A lysine on an exposed strand of the Parasutterella octanoyltransferase marked the site, offering its charge to the binder while its neighbours offered backbone hydrogen bonds.

The target sequence was: MKIRHLGLQPYQSVFEKMLHFTRQRNSETEDEIWFCEHAPTYTVGTTCPLLSSDLKNIPIVKTDRGGKITYHGPGQIVCYPLVNLRNRKLYPKAYLSIIQQMLLEFCCSYGVDASLVEGAPGIYLPLLGGFGQFANLAKVASIGLKITNDCTYHGFAININADLSPFKDIDPCGYQGLRAVNLSHYAPLITIDEAEEKLTEKIEEYFA

The starting design, a 76-residue minibinder, was: QLLSDDEIIEEVKDFLVENKGWDEDIDVSIDEDTGSISFDGILESDNGSSAWISLDNLYNIEGLTIEEILEVVDSL

Backbone model:
């Protein structure tokens, strides 16, 4: 397994590179894990109607990942596991469980009680306020996957110390009261480099 | 006689929801050019959580019986 730390990248170029890698790989191709941050970008999944205009000068990119609209920007770690599930004898459910368990453990390593919400994908942390099913909870990580010919791409994003205001401008379709939060709210000294190093160690532990 | 694409989609959707942990709002489609089948929706993990997943099977299902199609789908 090869791990790449790409730094701050435009979304479109990394998306195109993931597509190329996935289309060109075969059963002998080594799995890769890519870590990056993106310049401010909204992305929409396959089932979301595309808006005709940008949102407050932030570009909107149509993608083939699962899910609806989300936001990427500096201070959010994005991880793209490019894994051949057949070679690892993993079904999609098992792969999802691994990613979620890894993210739960990662958050817990900062002393934060991370949780899951039935029917609402993502990783949630305690945050006073809010309403409905998200009362006293906020989303720290989003998971949106694509699996083509048993090979994964796209992945997950976790908020470390990002500007979260762009999340307020997107409609959380069916998820009223959903708020975003940074891990830095609970661990004020956290840095992207430290968080990425810890995530690297965790993903090596699960995907060795 | 072979099933129509709409009949295949409904049978596959019922199978995925009942057996593989997909949510009832799963979108199942067949690519008319390649004959491949795709799933888009929320998948529940073994620990009770869920995530948005888009899954493409590049196997051409054209000319397969529903039993053969469900066998391919079950392997995913």
């Amino acid at each position: 397994m090869k791990i790449r730390h790409l730094g701050l990248q435009p979304y479109q170029s990394v998306f195109e590179k993931m597509l190329h890698f996935t289309r060109q790989r075969n059963s002998e191709t080594e799995d890769e894990i890519w870590f990056c941050e993106h310049a401010p970008t909204y992305t929409v999944g396959t089932t979301c109607p595309l808006l005709s205009s940008d949102l407050k000068n932030i570009p909107i990119v149509k993608t083939d990942r699962g899910g609806k609209i989300t936001y990427h920007g500096p201070g959010q770690i994005v991880c793209y596991p490019l894994v051949n599930l057949r070679n690892r004898k993993l079904y999609p459910k098992a792969y999802l469980s691994i990613i979620q368990q890894m993210l739960l453990e990662f958050c817990c390593s900062y002393g934060v009680d991370a949780s899951l919400v039935e029917g609402a994908p993502g990783i949630y942390l305690p945050l006073l306020g809010g309403f409905g099913q998200f009362a006293n909870l906020a989303k720290v990580a989003s998971i949106g996957l694509k699996i083509t010919n048993d090979c994964t791409y796209h992945g997950f994003a976790i908020n470390i110390n990002a500007d979260l205001s762009p999340f307020k401008d997107i409609d959380p379709c069916g998820y009223q009261g959903l708020r975003a939060v940074n891990l830095s709210h609970y661990a004020p000294l956290i840095t992207i480099d430290e968080a990425e190093e810890k995530l690297t160690e965790k993903i090596e532990e699960y995907f060795a | 006689q072979l099933l129509s694409d709409d009949e295949i989609i409904e049978e596959v959707k019922d199978f995925l929801v009942e057996n593989k942990g997909w949510d009832e709002d799963i979108d199942v489609s067949i690519d008319e050019d390649t004959g491949s089948i795709s799933f888009d929706g929320i998948l529940e993990s073994d620990n009770g959580s869920s995530a948005w997943i888009s899954l493409d099977n590049l196997y051409n299902i054209e000319g397969l019986t529903i039993e053969e199609i469900l066998e391919v789908v079950d392997s995913l």

All structures and binding effects described here were computed rather than measured, and remain predictions however plausible they seem.

That lysine, target K146, formed a salt bridge with binder D56. The binder's third strand paired with target L145 and I147 through the backbones of W52, S54 and D56, while its second strand lay against the target helix bearing P92, K93, L96, S97 and Q100. Each mutant was made from, and compared with, the best design so far, here called the working design.

The first mutant combined S45->Y, S49->D and S75->T. Binder S45 lay against target L96 and S97, S49 against target L116, and both hydrogen-bonded to target Q100; S75 grazed target Y91. The combination was predicted to be very harmful. No reliable complex emerged, so crowding by tyrosine or a misplaced aspartate charge could only be conjectured.

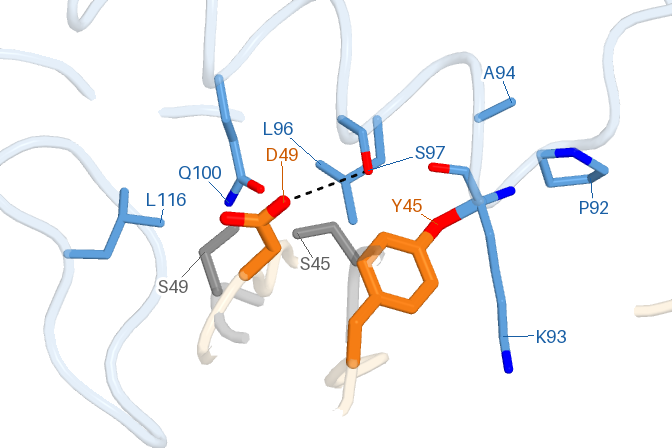
S45->Y and S49->D near target L96, S97, Q100 and L116, with old side chains gray, new ones orange and target residues blue. Here and below, any dashes link polar atoms that lie close in one sampled model; the description keeps to bonds found in a majority of the models.

D40->N, L43->F and L55->I came next. Binder D40 hydrogen-bonded to target T46, L43 rested on target P92, K93 and L96, and L55 met target P92 and I147. This mutant was predicted to be deleterious. N40 and I55 kept the same partners, whereas F43 lost target P92. The ring may have fitted the helix less well, although its effect was not isolated.

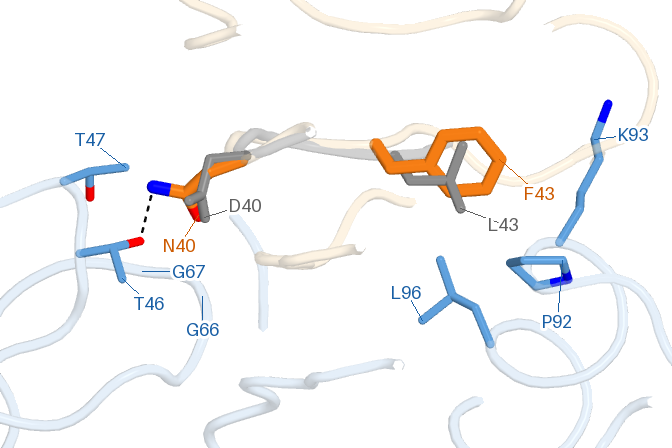
L43->F and D40->N with target T46, P92, K93 and L96.

Another mutant carried D40->T, L43->E and S49->V, altering the hydrogen-bond partners of target T46 and Q100 and the leucine against the target helix. It was predicted to be strongly harmful. The binder could not be placed with confidence; a charge beside target L96 and the loss of the serine hydroxyl were both possible causes.

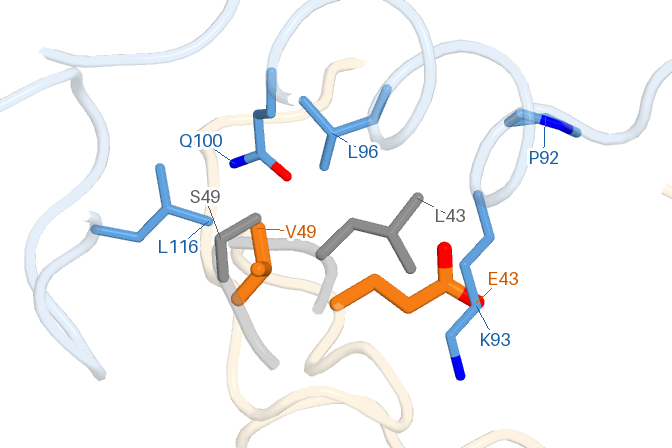
S49->V and L43->E with target K93, L96, Q100 and L116.

L43->Q alone replaced the leucine touching target P92, K93 and L96. The edit was predicted to be highly deleterious, and no dependable binding mode was found. Since glutamine is similar in size but polar, this patch probably required a hydrophobic partner.

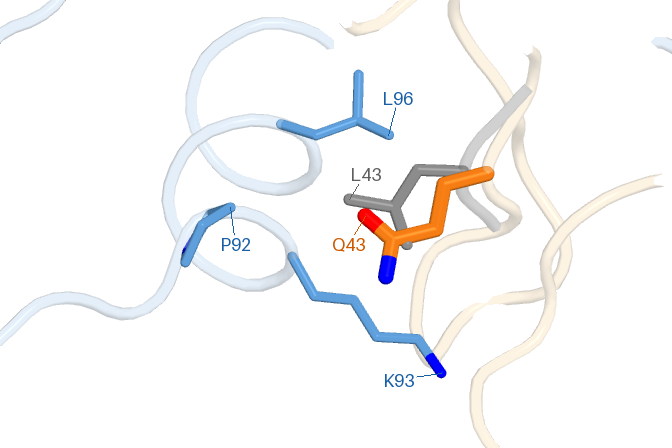
L43->Q beside target P92, K93 and L96.

G35->L, S45->L and S75->Q were then combined. Binder G35 had no persistent target contact, S45 touched target L96, S97 and Q100, and S75 brushed target Y91. The mutant was predicted to be highly beneficial and became the working design. L35 still had no stable partner. L45 gave up the Q100 hydrogen bond but nestled against target K93, L96 and S97, while Q75 reached target R86 and hydrogen-bonded to the backbone of target L90.

Elsewhere, binder G21, W22 and I53 gained contacts with target K93, P92 and I147, respectively. Binder D46 lost its salt bridge to target K93, and binder L58 its packing against target N149. Better nonpolar coverage of the helix and a foothold for the binder's second helix were plausible reasons for the gain, but no single edit could be credited.

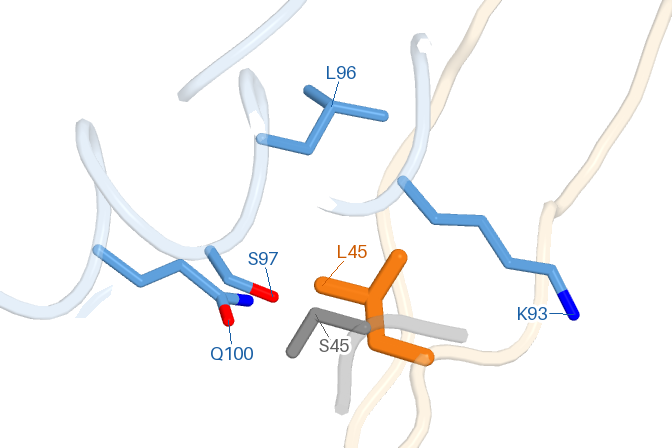
S45->L among target K93, L96, S97 and Q100.

The following mutant introduced G21->L, L43->Q and L45->F. The backbone of binder G21 bonded to target K93, and both leucines lay on target K93 and L96. These edits were predicted to be very deleterious. L21 and Q43 made no lasting contact, F45 retained K93 and L96, and binder Q75 lost its bond to target L90. Given its earlier effect, L43->Q may have been enough to explain this.

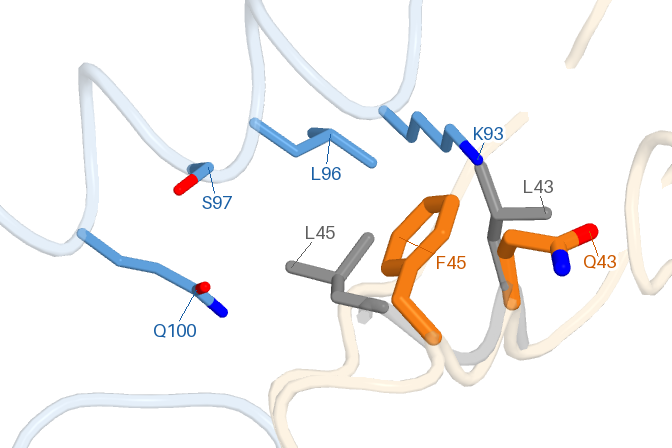
L45->F and L43->Q with target K93, L96, S97 and Q100.

L55->F, D56->W and L76->Y introduced aromatic rings. Binder L55 touched target I147, D56 paired with target K146 and the backbones of I147 and N149, and L76 skimmed target Y91, P92 and D150. The set was predicted to be severely harmful. Without a trustworthy complex, excess bulk along the paired strand and removal of the salt bridge remained tentative explanations.

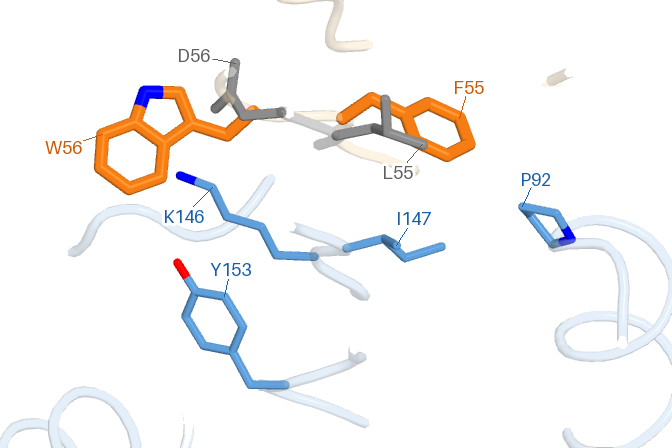
D56->W and L55->F near target P92, K146, I147 and Y153.

V72->I enlarged a binder residue whose backbone hydrogen-bonded to target R86. It was predicted to be neutral and was not retained. The bond persisted, as might be expected of a backbone contact, and binder Y59 gained a hydrogen bond to target D150 without evident benefit.

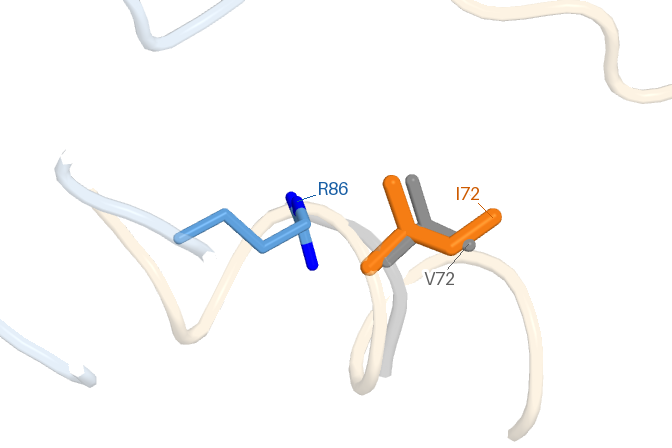
V72->I beside target R86.

K20->Y, L58->A and Y59->Q were tested together. Binder K20 lightly touched target Y91 and K93, the L58 backbone bonded to target N149, and Y59 grazed target R86 and D150. The mutant was predicted to be very harmful. Y20 settled against target Y91 and A58 kept the backbone bond, but Q59 had no regular partner and binder Q75 lost its bond to target L90. These modest shifts did not fully explain so large a decline.

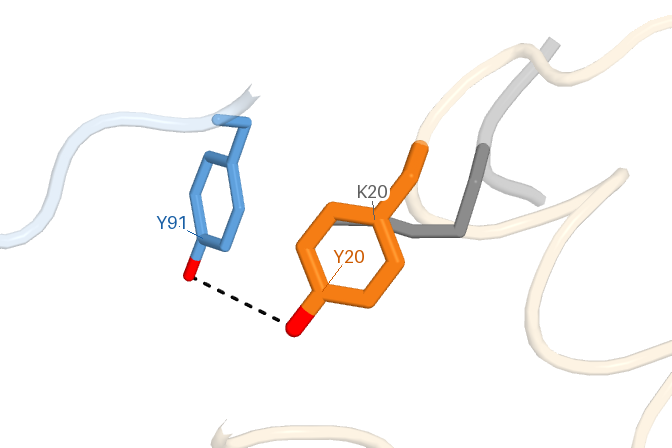
K20->Y beside target Y91.

Y59->E changed only the tyrosine at the fringe of target R86 and D150. This edit was predicted to be deleterious. E59 formed a salt bridge with R86 but also approached the negative D150, and binder V72 lost its backbone bond to R86. Repulsion and the lost bond may have outweighed the new ion pair.

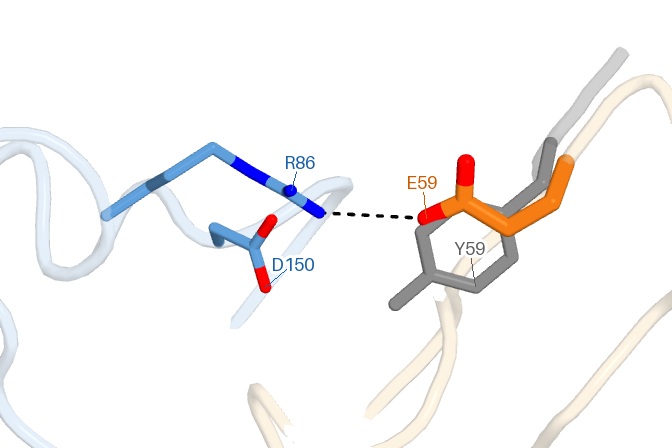
Y59->E with target R86 and D150.

L76->H replaced the binder's terminal leucine, which scarcely met target Y91, P92 and D150. It was predicted to be strongly deleterious. H76 leaned on target Y91, while binder G21, W22 and I53 lost their contacts with target K93, P92 and I147. Binder K20 gained a backbone bond to target K93 but brought like charges together, as did binder E44 near target E118. The edit appeared to disturb the interface well beyond its own position.

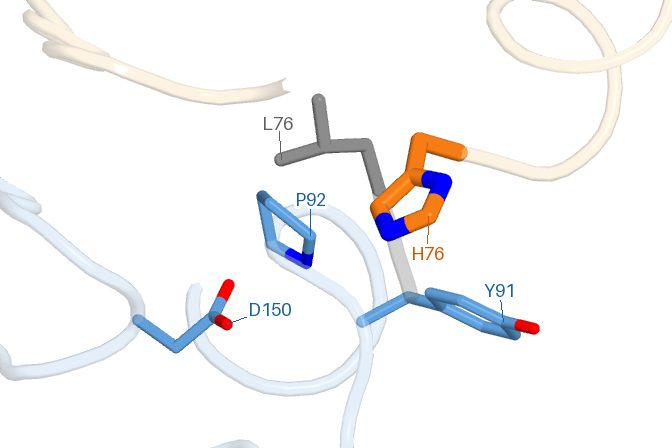
L76->H near target Y91, P92 and D150.

I42->L, L45->F and S54->A followed. Binder I42 rested on target P121, L45 on target K93, L96 and S97, and S54 bonded to target K146 as well as the backbones of L145 and I147. The mutant was predicted to be harmless, and the working design stayed unchanged. L42 kept P121, F45 kept K93 and L96, and A54 preserved the strand pairing while lying against K146. Binder D40 gained packing with target T46, and binder Y59 a bond to target D150. The serine hydroxyl thus seemed dispensable in this combination.

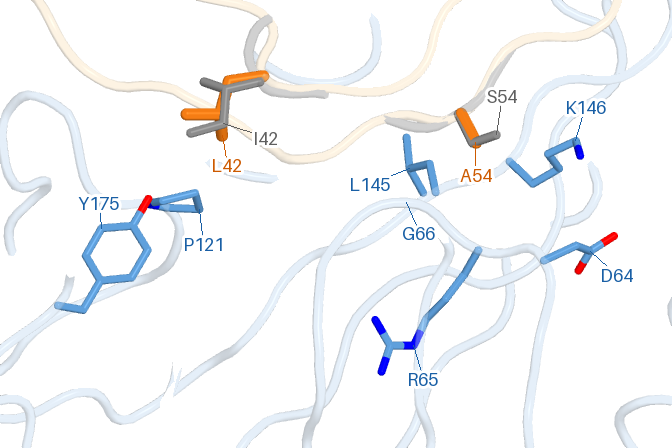
S54->A and I42->L with target P121, L145 and K146.

A further mutant joined K20->L, L43->F and I53->L. Binder K20 brushed target Y91 and K93, L43 covered target K93 and L96, and I53 met target I147. Together the edits were predicted to be highly harmful, leaving no credible placement. Phenylalanine at binder position 43 had again accompanied a decline, though the other edits could also have contributed.

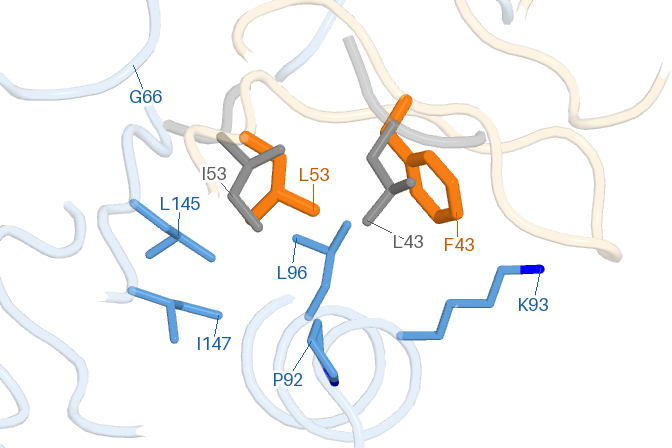
I53->L and L43->F near target K93, L96, L145 and I147.

E44->R reversed the charge of a binder residue whose backbone bonded to target K93. It was predicted to be helpful and entered the working design. R44 kept that bond, and binder I42 lost contact with target P121. No new salt bridge explained the gain, but E44 had lain near target E118 in the starting design, so more favorable electrostatics was a reasonable inference.

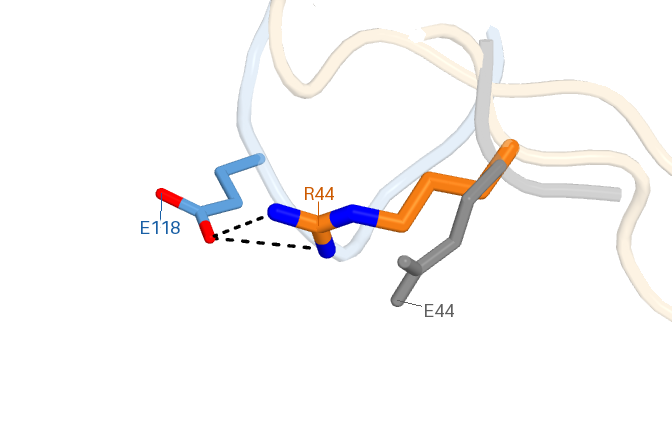
E44->R with target E118.

R44->K, D56->A and V72->Q were then applied. The backbones of binder R44 and V72 bonded to target K93 and R86, respectively, and D56 engaged target K146, I147 and N149. This mutant was predicted to be very deleterious. K44 only grazed K93, Q72 lost steady contact, and A56 kept just the backbone bond to I147. Binder W22 and Q75 lost packing and I53 shifted from target I147 to L96, while binder K20 and I42 gained contacts. Losing the salt bridge probably mattered, but its share could not be separated.

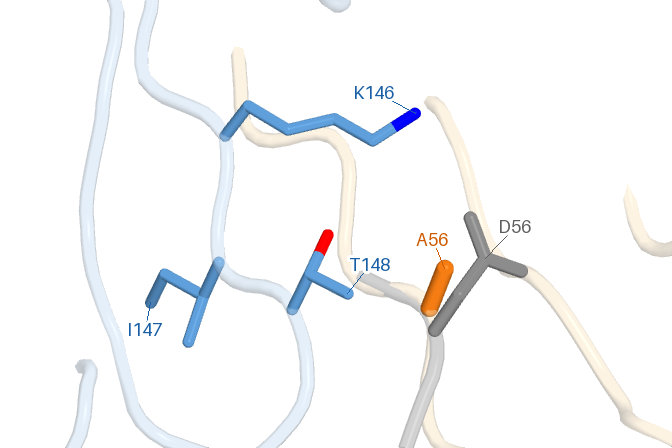
D56->A beside target K146, I147 and T148.

The best design overall carried G35->L, E44->R, S45->L and S75->Q, which together were predicted to be highly beneficial relative to the start.

Its sequence was: QLLSDDEIIEEVKDFLVENKGWDEDIDVSIDEDTLSISFDGILRLDNGSSAWISLDNLYNIEGLTIEEILEVVDQL

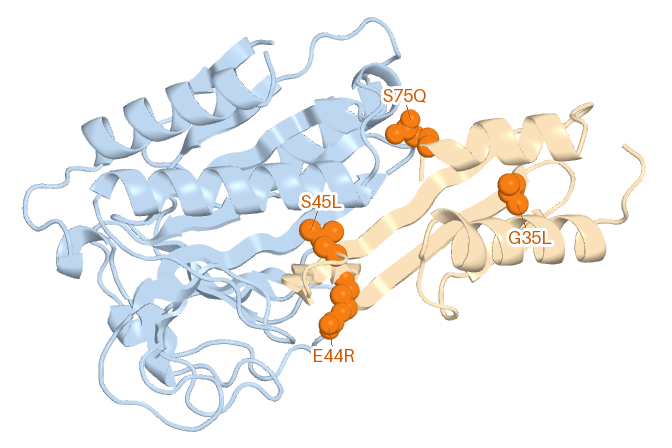
The final complex, with the target pale blue, the binder pale orange and side chains that differ from the start as orange spheres.

The predictions favored a binder strand paired with target L145, I147 and N149. Along it, binder W52 lay against the target loops around G66 and P121, although it was never varied, and aliphatic I53 and L55 met target I147. Position 54 accepted serine or alanine. An aspartate at 56, facing target K146, appeared preferable, though it was only replaced alongside other edits.

Against the target helix, the models favored leucine at binder position 43, a hydrophobic residue such as leucine or phenylalanine at 45, and arginine over glutamate at 44. At the rim, the best design held target R86 and L90 through binder Q75, and valine or isoleucine served at 72. The predictions argued against polar residues, and probably phenylalanine, at binder position 43, as well as bulky rings together at 55 and 56, glutamate at 59 and histidine at 76.